Editing a minibinder against a Trm112p-domain-containing protein

The target was a Trm112p-domain-containing protein from Basidiomycota.

Target sequence, possibly a single domain: MRLITHNLLSCHAKLCSAPTNFPLDLQNCTTVEDRPVDFNPDFLRGFLPKLEWPALLRASRQLGDASLPEQPPASFTLSHTTASTEDAMQTEKATSSEDEEEVLKKLHHVLLELHVIDGEMTCPSCHRVFPIKSGIPNMLLAEHELRK

Starting binder: QNFYSLGKLRPRDRERAERKAKMVSERKGDEIFDIIAYQDENGNLYLEILFFSGSIEEILIEKAQ

Every structure here, and every gain or loss in binding, was computed rather than measured.

1. The I56V variant seemed, in the prediction, to bind far more strongly than the starting design. On the binder's third strand, valine lay against target Leu8, Phe47 and Lys50, just as isoleucine had, while binder Ile36 lost contact with target Leu8. One carbon fewer may have made an easier fit, though the contacts alone did not explain the gain. This design became the baseline.

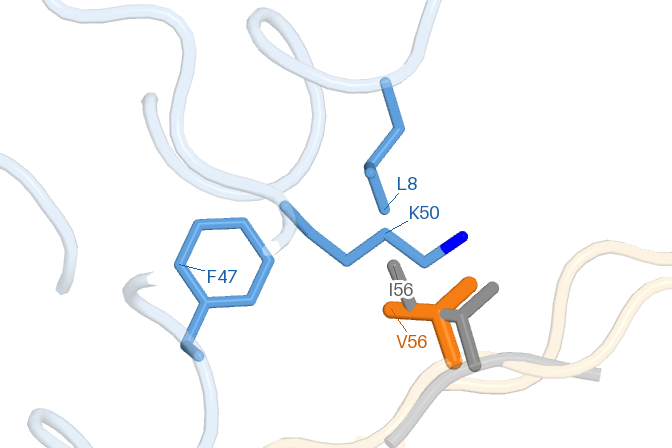
I56V beside target Leu8, Phe47 and Lys50, with the old side chain gray, the new one orange and target residues blue. These views use one predicted model apiece and draw its polar contacts as dashes; the description keeps to bonds found in a majority of the models.

2. As modelled, G54I appeared to compromise binding severely. Binder Gly54, on the third strand, had grazed target Phe43, Gly46 and Phe47, and with isoleucine the binder could not be placed reliably. Glycine has no side chain, so there was probably little room for one.

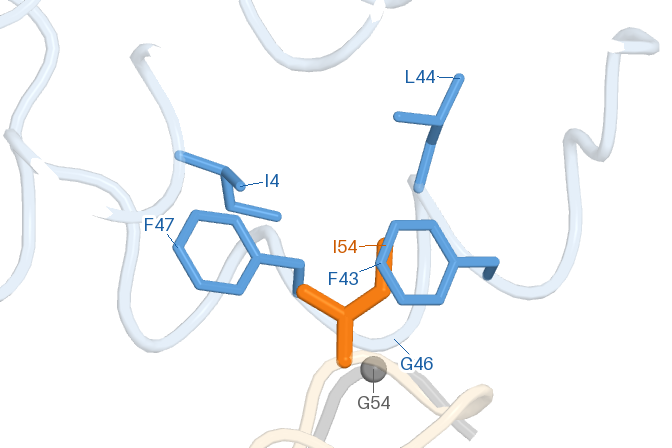
G54I overlaid on the baseline pose, near target Phe43, Gly46 and Phe47.

3. Next came F33G+A37L, and the predicted call was much weaker binding. Binder Phe33 had rested against target Arg2, Phe43 and Leu112, while Ala37, also on the first strand, had brushed target Met139. No dependable pose emerged. Losing the aromatic ring was a plausible cause, but the larger leucine may have contributed.

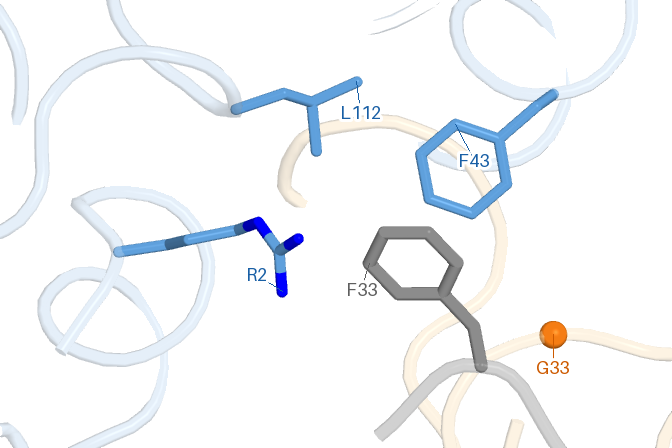
F33G overlaid on the baseline pose, with target Arg2, Phe43 and Leu112.

4. The S5V variant seemed to bind less strongly than the baseline in the model. Ser5, in a binder loop, had skimmed target Ile136, and valine skimmed both that residue and target Pro137. Such faint contacts left the decline unexplained.

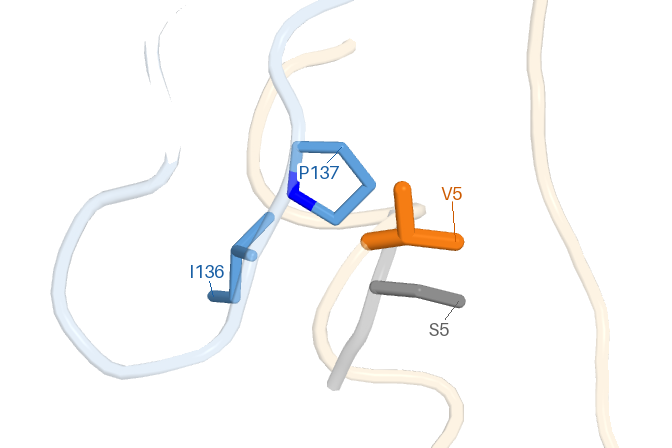
S5V beside target Ile136 and Pro137.

5. By the calculation, E41I+G43V appeared to weaken binding greatly. The binder's loop residue Glu41 had made backbone-to-backbone hydrogen bonds with target His12 and Arg147 and leaned on target Lys14 and Arg147. Binder Gly43, on the second strand, had just reached target Leu146. The variant found no convincing pose, perhaps because two beta-branched residues strained this turn.

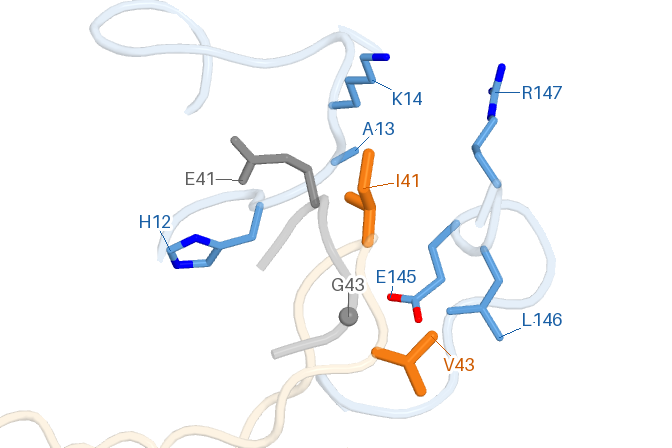
E41I+G43V with target His12, Lys14, Leu146 and Arg147.

6. For Y4F+V56L, the predicted call was reduced binding. In the binder's loop, Phe4 kept tyrosine's contact with target Ile136. Binder Leu56 still met target Leu8 and Lys50, but lost valine's contact with target Phe47. Leucine's different branching may have fitted less well, although the hydroxyl removed at position 4 could also have mattered.

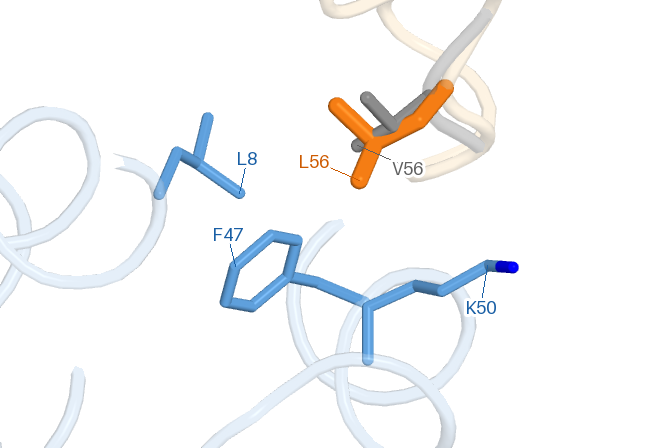
V56L with target Leu8, Phe47 and Lys50.

7. The L50R+S53N variant was predicted to bind far less strongly than the baseline. Leu50, on the binder's second strand, had nestled against target Ile4, Phe43 and Phe47, and its loop residue Ser53 had grazed target Asp42, Phe43 and Gly46. No reliable pose remained. A charge in that hydrophobic patch was the likelier problem, though neither edit was tried alone.

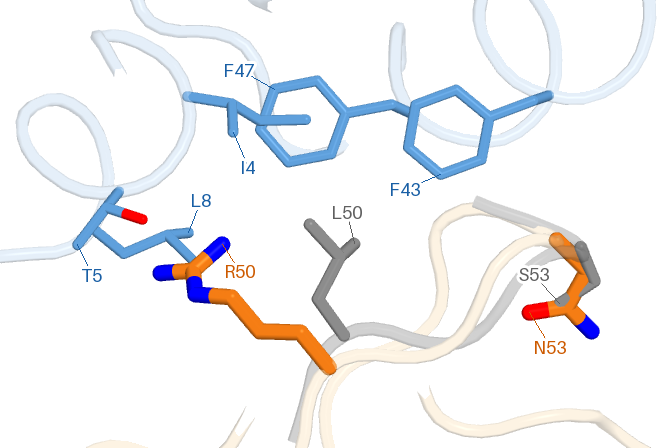
L50R+S53N overlaid on the baseline pose, with target Ile4, Phe43 and Phe47.

8. In the model, S5Y+G54F appeared to impair binding badly. Binder Tyr5 met target Leu140 instead of skimming Ile136, and binder Phe54 pressed on target Phe43 and Phe47. The pose shifted: binder Phe33 traded target Phe43 for Ile4, binder Leu50 lost target Ile4, and binder Gln39 lost its hydrogen bond to the backbone of target Leu141. The new rings apparently displaced established interactions.

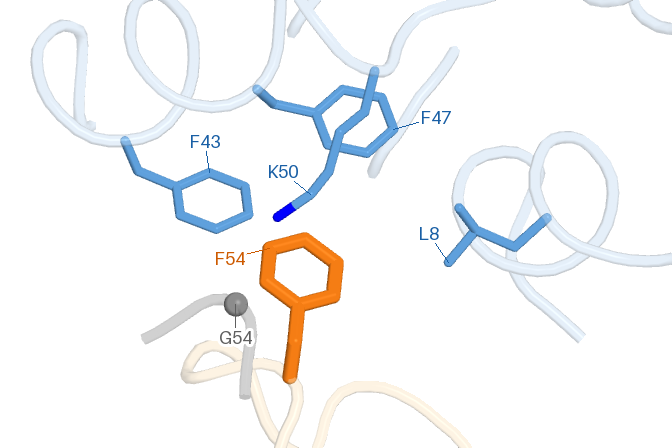
G54F with target Phe43 and Phe47, the old binder overlaid on the new pose.

9. Then came A37I+E41R, with a prediction of weaker binding. Binder Ile37, like alanine, only brushed target Met139. Binder Arg41 kept the backbone hydrogen bonds and added a bond to the backbone of target Cys16, but lost target Lys14 and put positive charge near target Arg147. Binder Ile36 regained target Leu8, while binder Tyr4 lost target Ile136. Repulsion may have outweighed the gains, though the edits were not separated.

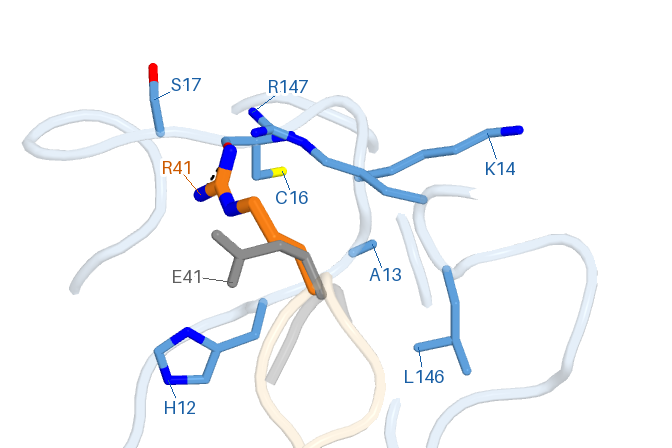
E41R with target His12, Lys14, Cys16 and Arg147.

10. The D40L variant seemed, as computed, to bind much less strongly than the baseline. Asp40, on the binder's first strand, had lightly touched target His12, Leu141 and Leu146, and leucine reached only the latter two. Binder Tyr38 gained target Leu9, but binder Gln39 lost its hydrogen bond to target Leu141, suggesting that the edit unsettled its neighbour.

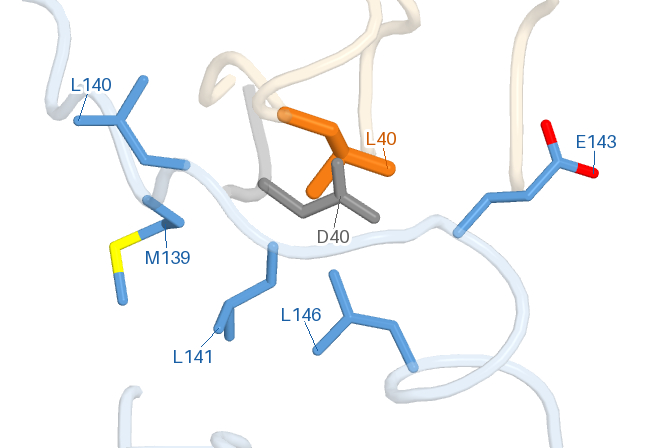
D40L with target Leu141 and Leu146, the old binder overlaid on the new pose.

11. According to the prediction, F33L+L50E sharply compromised binding. Binder Phe33 and Leu50 had together covered target Arg2, Ile4, Phe43, Phe47 and Leu112, and without them the binder's placement was uncertain. Removing a ring or burying a carboxylate could each have been costly on this mostly nonpolar surface.

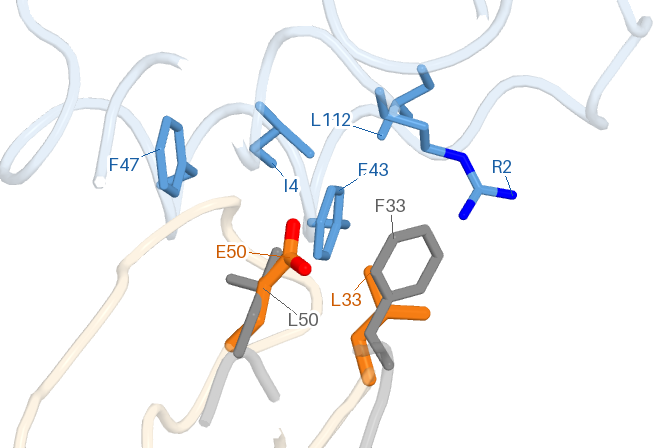
F33L+L50E overlaid on the baseline pose, with target Arg2, Ile4, Phe43, Phe47 and Leu112.

12. For I36Q+E48H, the computed call was a large loss of binding. On the binder's first strand, Ile36 had contacted target Thr5 and Leu9, whereas glutamine kept only Thr5. On its second strand, His48 settled against target Leu8, which glutamate had scarcely reached. That gain perhaps could not offset the lost hydrophobic contact.

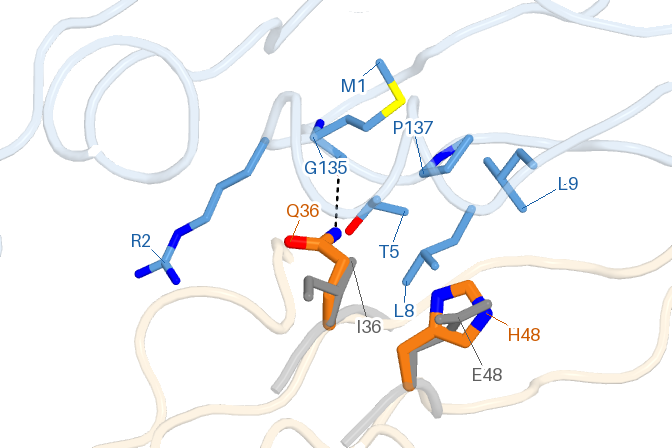
I36Q+E48H with target Thr5, Leu8 and Leu9, the old binder overlaid on the new pose.

13. The S5I variant was expected to bind far less strongly than the baseline. Binder Ile5 only grazed target Ile136, as serine had, so the contacts offered no explanation. Together with S5V, this suggested that the loop disfavored beta-branched hydrophobic residues here.

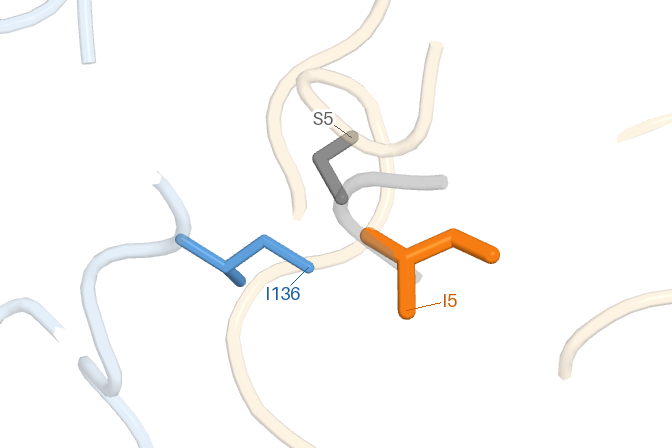
S5I beside target Ile136.

14. As modelled, D34L+E41D appeared to cut binding steeply. Binder Asp34, on the first strand, had lightly touched target Arg2 and Thr5, and binder Glu41 had engaged target His12, Lys14 and Arg147. No trustworthy pose resulted. One edit removed a negative charge near an arginine and the other shortened a side chain's reach, so either could have been responsible.

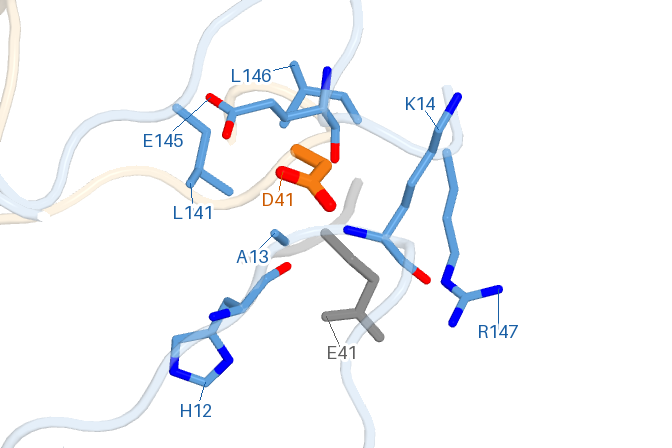
E41D overlaid on the baseline pose, with target His12, Lys14 and Arg147.

15. Next came K8Y+I49V, and the predicted call was enhanced binding. In the binder's loop, Lys8 had contacted only target Asn138, while tyrosine spread across target Ile136, Pro137 and Asn138. Binder Tyr4 gave up target Ile136. Binder position 49, on the second strand, had no lasting target contact before or after. The broad ring was the likelier contributor, but it was not tested alone. Both edits joined I56V in the baseline.

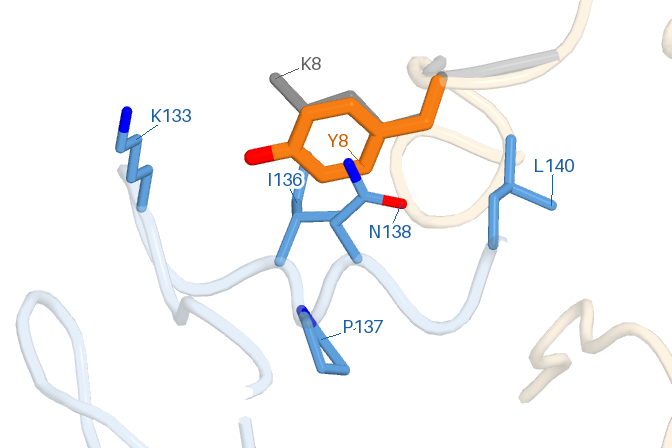
K8Y with target Ile136, Pro137 and Asn138.

16. The S5D+F33A variant seemed to bind far less strongly than the baseline in the prediction. Binder Asp5 met target Ile136 more closely than serine had, but binder Ala33 lost target Phe43 and Leu112 and hardly reached Arg2. Binder Tyr8 also lost target Pro137 and Asn138, and binder Tyr38 lost target Met139. Both edits may therefore have done harm.

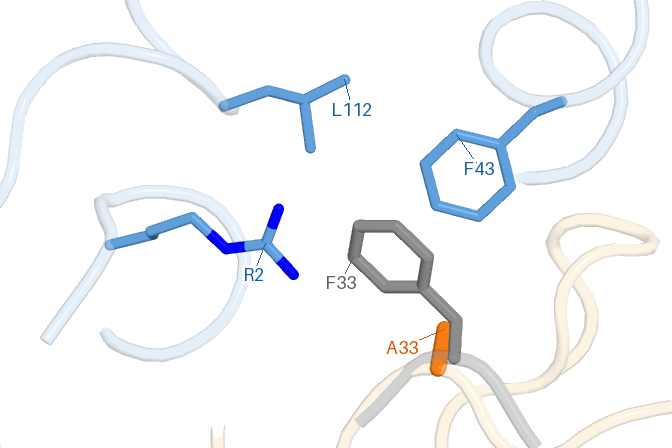
F33A with target Arg2, Phe43 and Leu112.

17. By the calculation, F51Q+S53Y appeared to compromise binding heavily. Binder Phe51, on the second strand, had brushed target Phe43, and binder Ser53 had skirted target Asp42, Phe43 and Gly46. The variant could not be positioned with confidence. Glutamine may have weakened the fold, or tyrosine crowded the target helix, but these light contacts settled neither possibility.

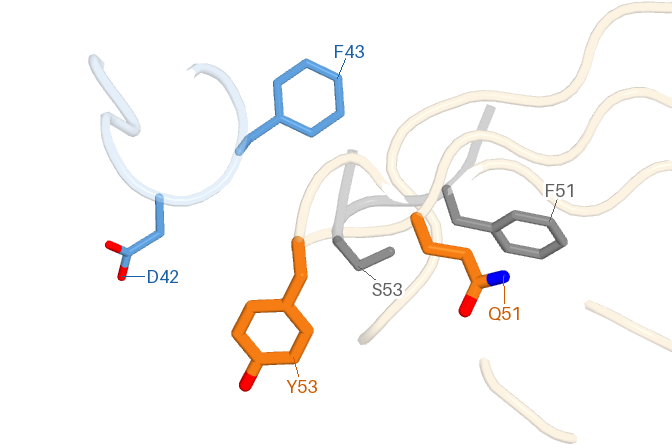
F51Q+S53Y with target Asp42 and Phe43.

The best design carried K8Y+I49V+I56V. It had a confidently modelled interface and was predicted to bind far more strongly than the start.

Final binder: QNFYSLGYLRPRDRERAERKAKMVSERKGDEIFDIIAYQDENGNLYLEVLFFSGSVEEILIEKAQ

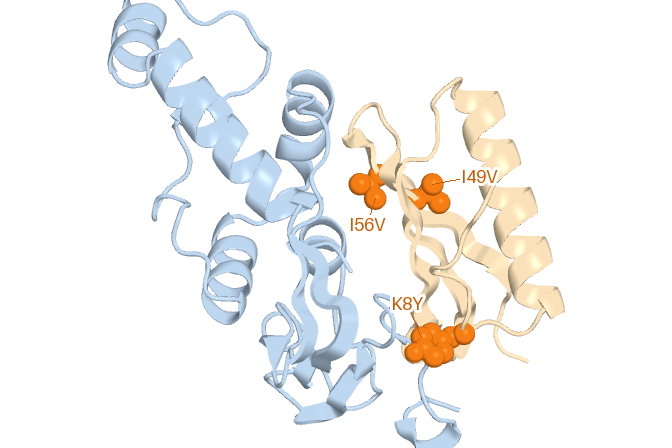
The final complex, with the target pale blue, the binder pale orange and side chains that differ from the start as orange spheres.

So what did this target want? Against its helical patch of Ile4, Leu8, Phe43, Phe47 and Leu112, the predictions favored well-fitted hydrophobic binder residues: aromatic Phe33, aliphatic Leu50 and compact Val56. Along the target loop from Ile136 to Leu141, they favored a design with aromatic Tyr8, nonpolar Leu9 and Ile36, and a Gln39 that hydrogen-bonded to the target backbone. Binder Tyr38 spanned target His12 and Met139. Acidic residues faced the arginines, with binder Asp34 forming a salt bridge to target Arg2, and binder Glu41 lying against target Arg147 while pairing through its backbone.

Single edits argued against bulk at binder position 54, beta-branched hydrophobic residues at 5 and leucine at 40. Less directly, paired edits warned against shrinking binder Phe33, putting charge at 50, making 36 polar or replacing Glu41. Overall, the predictions favored keeping the existing packing and hydrogen bonds, since new contacts often failed to make up for disturbing them.